The target is the large subunit ribosomal protein L7A from Bacillota, or possibly one domain of it. Its site for this 94-residue minibinder consists of two helix ends and the loops that follow them.

Target sequence: MFNELKNHKVIGVKQTIKTLKGLCGDEEIIVYVADDAENSVLSSLLKVTEELNIEVQRVATMKELGELCGIDVGAAAALLFKQ

Starting binder: SLSEEEEKRFRRRRVERFIRNMKSPEDTLKLVERIESLMEEKGFSEEYIEIARKAREIMERAVREGSSEFSDEEYEIIVEFMEARREFMNELFQ

Here is the predicted structure of the unmutated complex.
């Protein structure tokens, strides 16, 4: 799914935060977070999404999110630009 | 190159997507208010704060009247706010 789209994706909490703060607000995006990621890992990202009024999609585990992103390791968060 | 009419249409589409992404004019107003307040708190440029103030006034009217129909000038101001917000958020994270 992620790999079949225009290949505009960002993987990781820090990279997702940086991307979100560079947006003008008219971009079509989806932000994903893993439910089993530690709150300390996600807290800054969740504050940014709330500040920007961005809806977040939940995935059950970091392993599943990593698989959706097409990587061999888990991911706590990802951002996808819709095309 | 874009004609003047194409640029107006493009700005309109940008603003429509922005408000849609915020879910409603009411939620858009809340966002603008919050960004304006943060700019003031952090001592950001008076020019950017004025852009945020103008955008807030436009959104207040839209919410009060139940209409997101804007003049070409109002679309320009909202786009300026969107860009000012981006610059502000980038500066905040430096």

All structures and outcomes here came from a structure prediction model, and nothing was measured in an assay. Each mutant was built on the best design so far, which I call the reference, and compared with it. Changes always refer to the binder.

At the start, Arg14, Arg17, Phe18, Arg20 and Asn21 of binder helix 1 met the target's acidic loop, Gly25 to Glu28. Binder helix 2 touched target Glu51 and Leu52, while helix 4 and the tail lay along target Lys21 to Cys24 and also reached Leu52.

F18W was predicted to be damaging. Binder Phe18 had rested on target Gly25 and Asp26, and with tryptophan there the model found no reliable placement for the binder. Glycine has no side chain, so a ring can lie close to its backbone, and the larger indole may not have fitted that space.

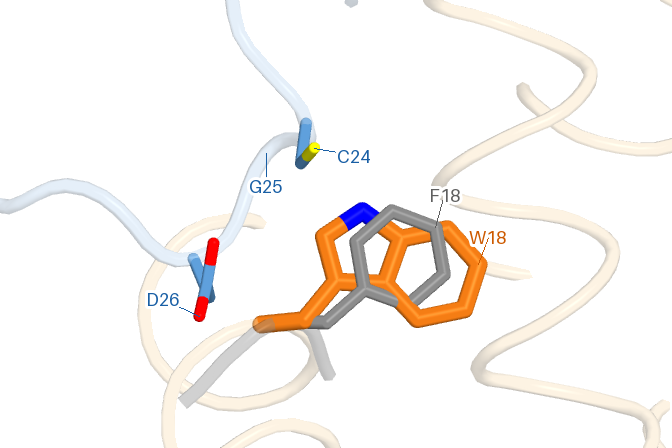
F18W beside target Cys24, Gly25 and Asp26, with the old side chain in gray, the new one in orange and target residues in blue. Each close-up shows one of several predicted models, with close polar atoms joined by dashes; the text counts only contacts that most of the models share.

R17K+N21Q+K23E+R34K made binding less likely, by the model, and left the pose uncertain. Binder Arg17 had held target Asp26 by a salt bridge and a backbone hydrogen bond, and Asn21 had hydrogen bonded to the backbone of target Gly25 and Glu27. Binder Lys23 had paired with target Glu55, and Arg34 had leaned on target Glu51. Altered reach at 17 and 21 could have spoiled the hydrogen bonds, and the charge reversal at 23 could have repelled the target, but these effects were not separable.

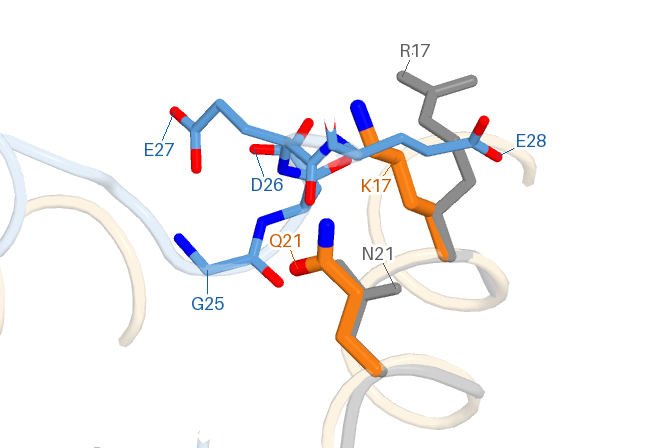
N21Q and R17K, laid onto the earlier design's pose, with target Gly25 to Glu28.

For E83F+R85N+R86V+M89A the predicted effect was negative, again without a dependable pose. Binder Glu83 had only grazed target Cys24, but Arg85 had hydrogen bonded to that residue's backbone, Arg86 had covered target Gly22 to Cys24, and both Arg85 and Met89 had touched target Leu52. Shortening those long side chains together probably removed much of helix 4's contact surface.

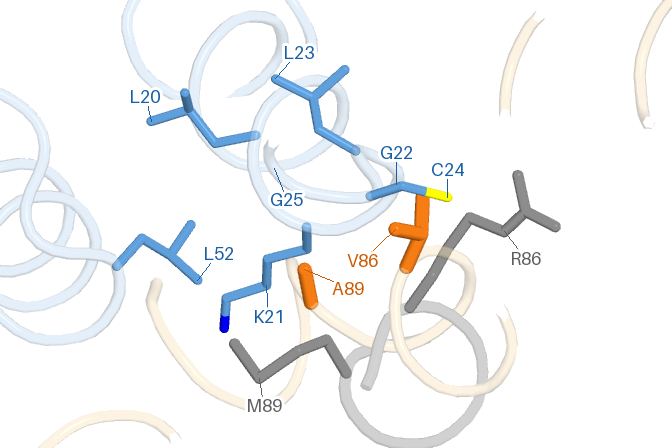
R86V and M89A, laid onto the earlier design's pose, with target Leu20 to Gly25 and Leu52.

F18L was predicted to be harmful, and the model could not settle on a complex. Leucine kept the hydrophobic character but gave up the flat ring that had lain on target Gly25 and Asp26. Taken with the tryptophan result, this suggests that both size and shape mattered here.

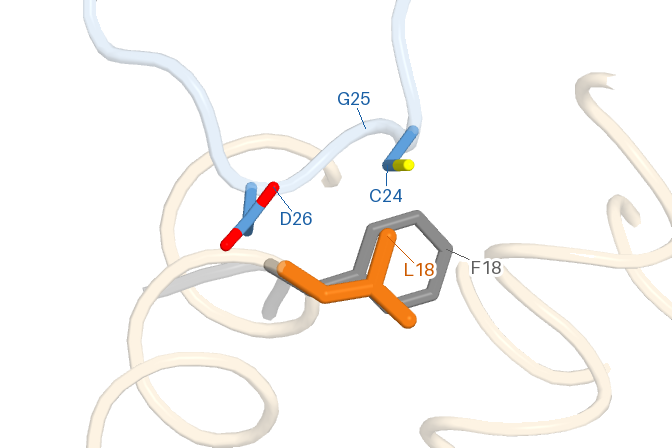
F18L near target Cys24, Gly25 and Asp26.

I35F was predicted to be strongly advantageous and became the reference. Binder Ile35, in helix 2, had made no consistent contact with the target, whereas phenylalanine reached target Glu51. Glutamate is charged at its tip, but its methylene groups offer a ring some nonpolar surface. The longer side chain probably filled a gap at this edge of the interface.

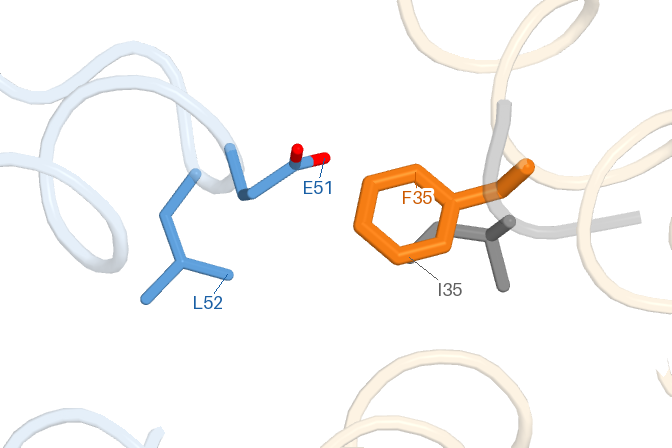
I35F with target Glu51 and Leu52.

With F35W, the predicted effect was negative. Tryptophan still lay against target Glu51, but neighbouring binder Arg34 lost the hydrogen bond it made to the Glu51 backbone in the reference. The extra bulk may have disturbed the local fit, so Phe35 stayed.

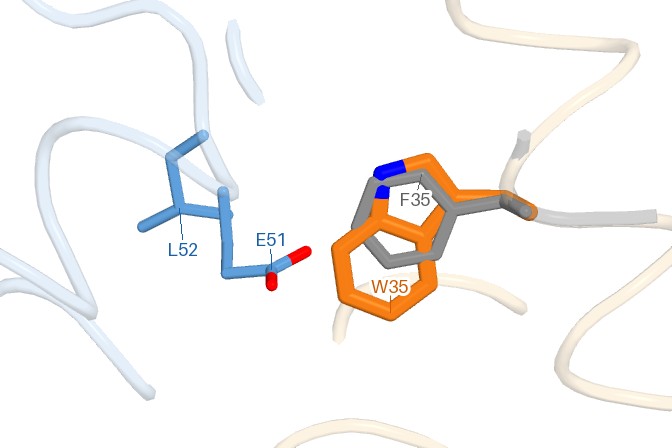
F35W with target Glu51 and Leu52.

M22Q+E80M was predicted to be helpful, and both changes were carried forward. Binder Met22, in helix 1, had simply rested against target Asn53, and glutamine made a hydrogen bond to it. Position 80 had no lasting target contact before or after. Meanwhile binder Asn90 came to lie against target Lys21, and Phe93 lost its packing and backbone hydrogen bond there. Pairing an amide with an amide is the most direct explanation for the gain, although M22Q was never tried alone.

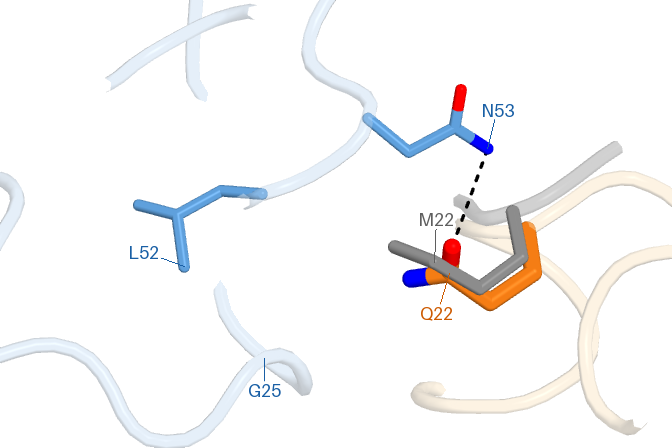
M22Q with target Gly25, Leu52 and Asn53.

Q22R+M82L left the binder much less likely to bind, by the model, with no trustworthy pose. Binder Gln22 had been bonded to target Asn53, and Met82 in helix 4 had lain across target Cys24 and Asp26. Arginine may have been too long for the first job, or branched leucine too short and stiff for the second. Either could have been responsible.

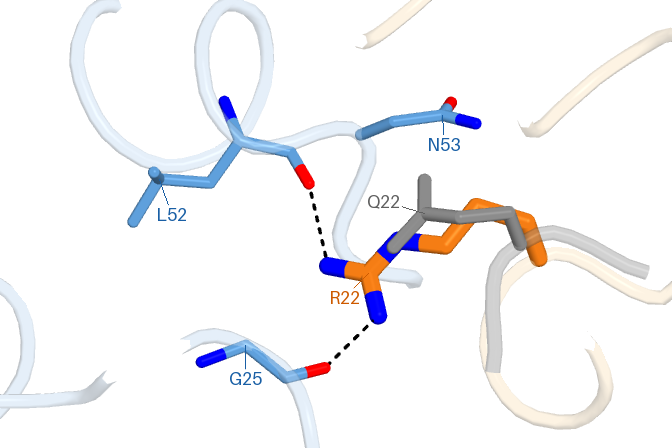
Q22R with target Gly25, Leu52 and Asn53.

R85K was predicted to be damaging. In the reference, binder Arg85 sat against target Leu52, while lysine only brushed it and target Leu23 to Gly25. Binder Phe93 regained its backbone hydrogen bond to target Lys21, but that did not compensate. The charge was unchanged, so looser packing in this particular setting is the likelier cause.

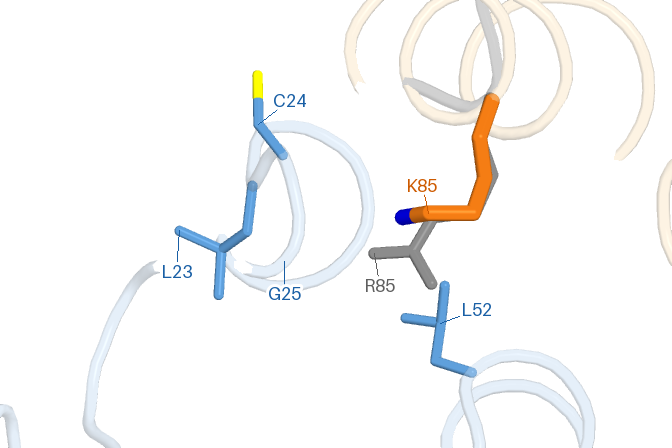
R85K with target Leu23, Cys24, Gly25 and Leu52.

The predicted effect of R20K+E83Q+R85K+F93M was strongly negative. Binder position 20 lost its salt bridge to target Glu28, position 83 lost its faint touch on target Cys24, and Lys85 was again loosely engaged. Binder Phe93 had covered target Lys47, Val48 and Glu51, but methionine merely skimmed target Lys21, which binder Asn90 no longer packed against. Binder Leu31 gained contact with target Leu52, and Arg34 bonded to the target Glu50 backbone. Losses at several parts of the interface presumably outweighed those gains.

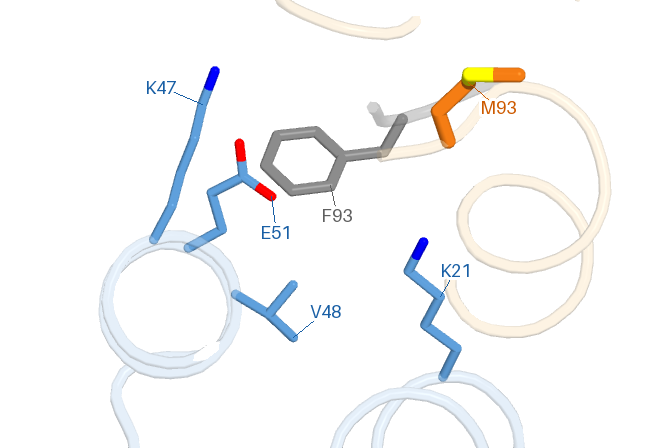
F93M with target Lys21, Lys47, Val48 and Glu51.

L31F lowered the modelled likelihood of binding. Binder Leu31, in helix 2, had been only just in reach of target Glu51 to Asn53, and phenylalanine settled properly onto Leu52. Binder Arg85 also gained hydrogen bonds to the backbone of target Leu23 and Cys24, and Phe93 gained packing on target Lys21. These contacts all look favourable and do not explain the outcome.

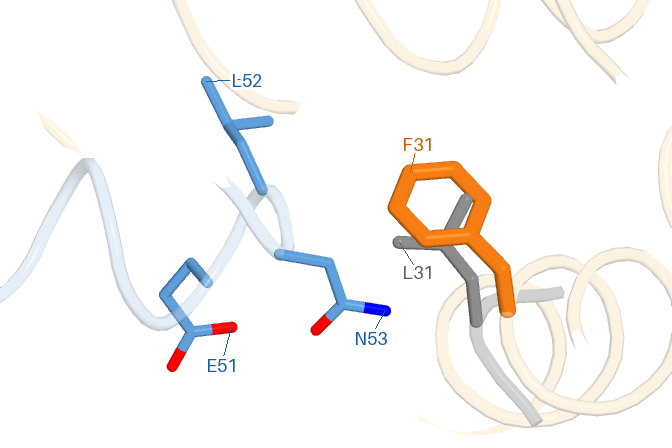
L31F with target Glu51, Leu52 and Asn53.

E83S+F93Y was predicted to be harmful. Binder Ser83 grazed target Cys24 just as glutamate had. Tyr93 kept the ring's contacts with target Lys47, Val48 and Glu51, and added packing and a backbone hydrogen bond to target Lys21, while binder Met89 lost its contact with that lysine. That loss may have mattered, as may serine's weaker helix preference, but the contacts give no clear answer.

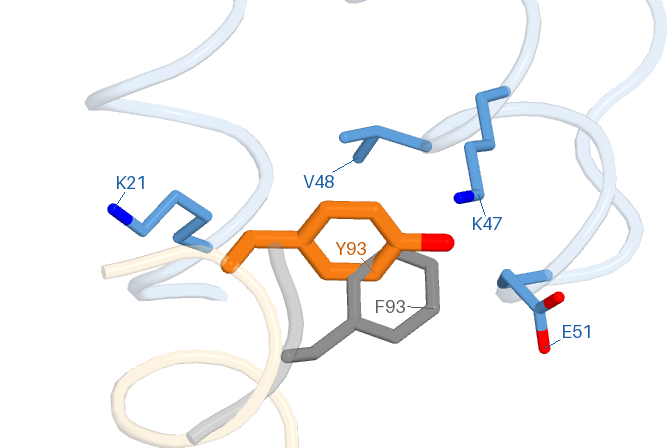
F93Y with target Lys21, Lys47, Val48 and Glu51.

F93D also had a negative predicted effect. Aspartate formed a salt bridge with target Lys21 but abandoned the patch of target Lys47, Val48 and Glu51. Binder Leu31 picked up target Leu52, and Arg34 bonded to the target Glu50 backbone. An exposed ion pair competes with water, and it was probably poor compensation for a ring covering nonpolar surface.

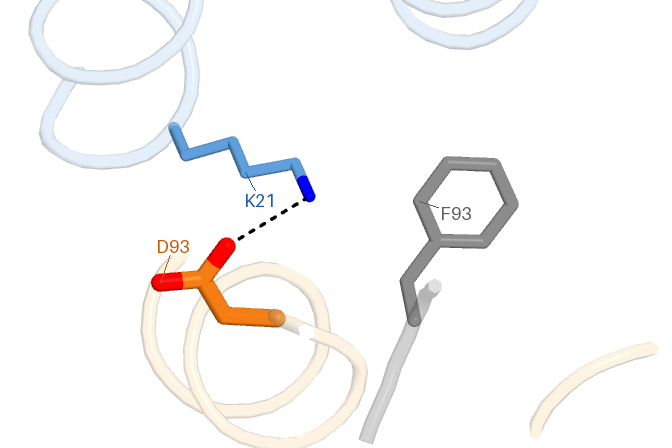
F93D near target Lys21, with the old binder laid onto the new pose.

R34K was predicted to be tolerated, with about the same result as the reference, and was not adopted. Like binder Arg34, lysine lay along target Glu51 and hydrogen bonded to its backbone, though the salt bridge was gone. This suggests that the backbone bond and packing were enough at this position.

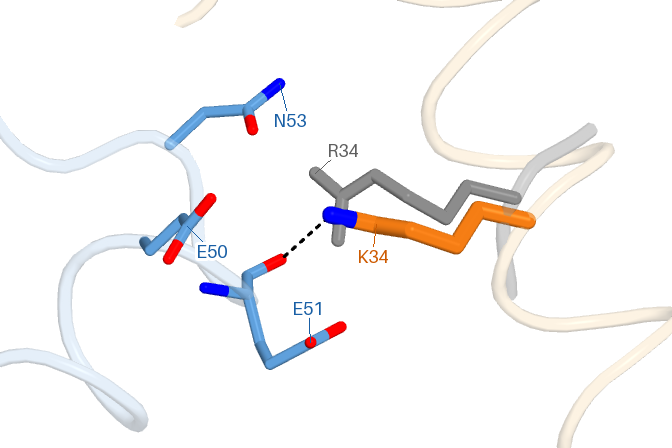
R34K with target Glu50, Glu51 and Asn53.

F18R+N21K was predicted to be severely damaging, and no convincing complex emerged. The changes removed binder Phe18's ring from target Gly25 and Asn21's amide from the backbone of target Gly25 and Glu27. Adding positive charge opposite an acidic loop sounds reasonable, but here it apparently could not replace a close fit. That agrees with the earlier mutants at 18, without isolating either change.

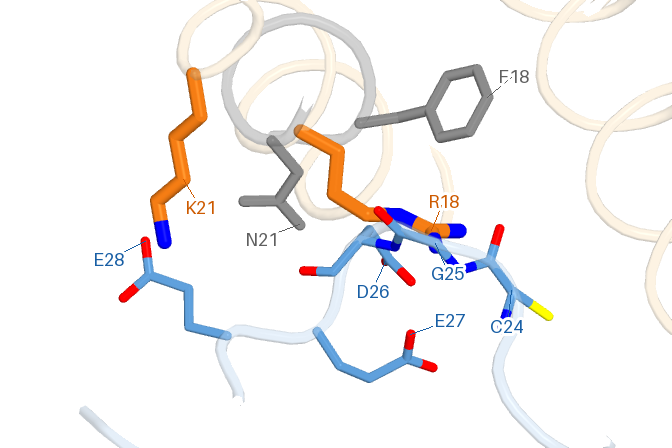
F18R and N21K, laid onto the earlier design's pose, with target Cys24 to Glu28.

By the model, R14F+R34A+F35L+R86E was far less likely to bind, and its placement was unresolved. Binder Arg14 had formed a salt bridge with target Asp26, Arg34 and Phe35 had held target Glu51, and Arg86 had stretched over target Gly22 to Cys24. The mutant altered all these regions while removing positive charge and adding an acid near an acidic site. The damage cannot be assigned to any one change.

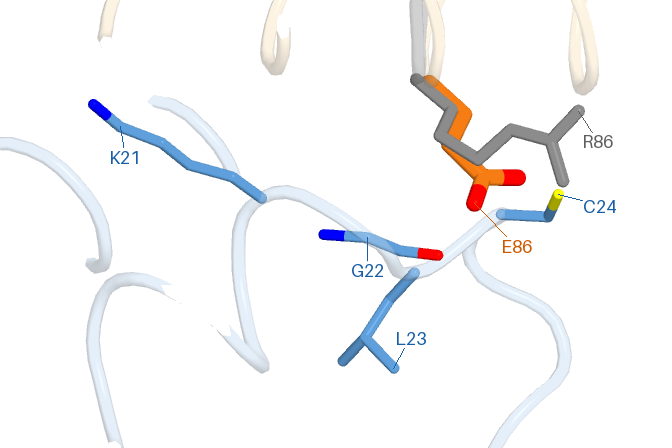
R86E, laid onto the earlier design's pose, with target Lys21 to Cys24.

L31F+R34K+E76K+R85K was predicted to be advantageous, and the whole set entered the reference. Binder Phe31 lay on target Leu52, which leucine had hardly reached. Lys34 kept both the backbone hydrogen bond and the salt bridge to target Glu51, though not arginine's packing. Lys85 now sat against target Leu52 and hydrogen bonded to the Leu23 backbone, and binder Phe93 regained its backbone bond to target Lys21. Position 76 made no regular target contact with either residue.

On their own, L31F and R85K had each been predicted to be harmful, and R34K harmless. Perhaps the ring and the slimmer lysine fitted better together around target Leu52, or E76K helped through overall charge or helix stability. No mutant distinguished these possibilities.

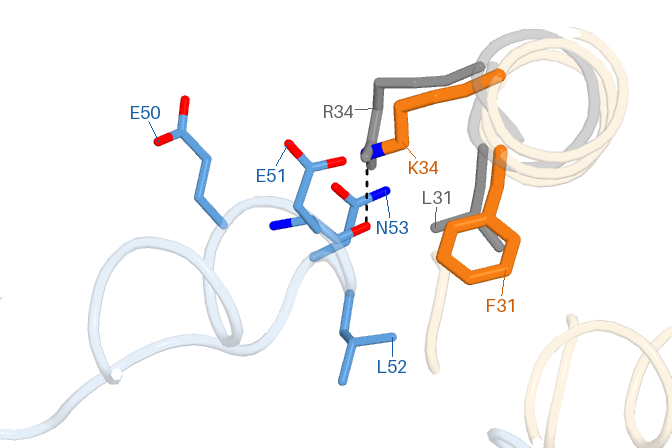
R34K and L31F with target Glu50 to Asn53.

R86Q was predicted to be damaging and was dropped. Glutamine lay over target Gly22, Leu23 and Cys24 just as binder Arg86 had, so the contacts do not account for the difference. Loss of positive charge near a helix end and an acidic loop is plausible, and would fit the valine and glutamate mutants too, although those carried other changes.

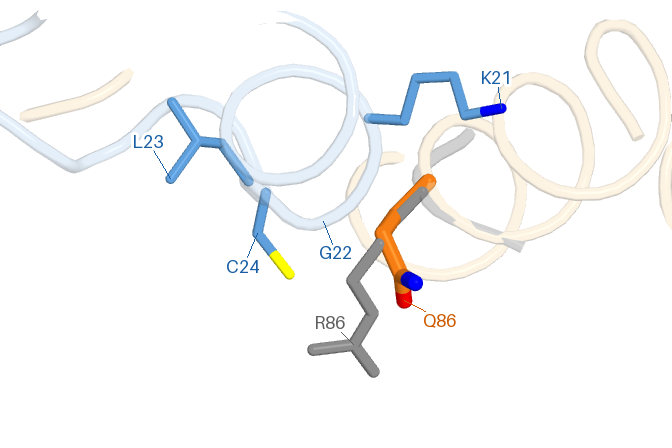
R86Q with target Lys21 to Cys24.

The best design overall was the starting binder with M22Q+L31F+R34K+I35F+E76K+E80M+R85K. It was predicted to be far more likely to bind than the start, and the model was confident of its interface.

Final binder: SLSEEEEKRFRRRRVERFIRNQKSPEDTLKFVEKFESLMEEKGFSEEYIEIARKAREIMERAVREGSSEFSDEEYKIIVMFMEAKREFMNELFQ

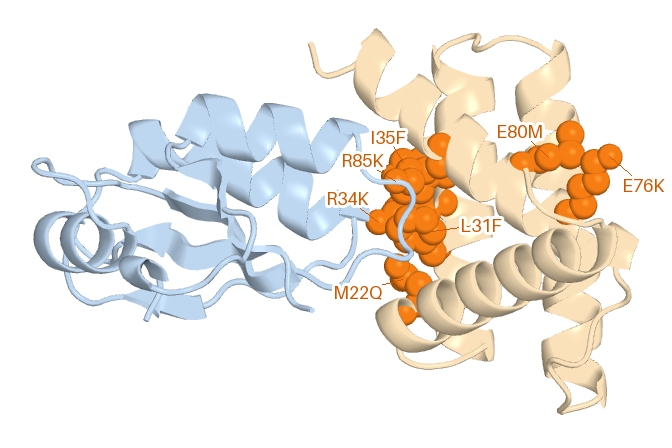
The whole final complex, with the target in pale blue, the binder in pale orange and side chains that differ from the start as orange spheres.

For this target, the predictions favour a helix that meets the acidic loop with both charge and close fit. That means binder Arg14 and Arg17 at target Asp26, Arg20 at Glu28, a phenylalanine at 18 over Gly25, and Asn21 on the loop backbone. Of these, only Phe18 was tested alone.

At the target's second helix end, they favour binder Phe35 against Glu51, arginine or lysine at 34 bonding to the Glu51 backbone, and glutamine at 22 for Asn53. Binder Phe31 and Lys85 around target Leu52 were favoured only as part of a combination. Along target Lys21 to Cys24, the preferred design kept the long side chains of binder Met82, Arg86 and Met89, with Asn90 beside Lys21 and Phe93 covering target Lys47, Val48 and Glu51.

The predictions argue against tryptophan at 18 or 35, leucine at 18, glutamine at 86, and trading the ring at 93 for a salt bridge. They also discourage shortening several helix 4 side chains at once, or replacing the fitted residues at 18 and 21 with extra positive charge.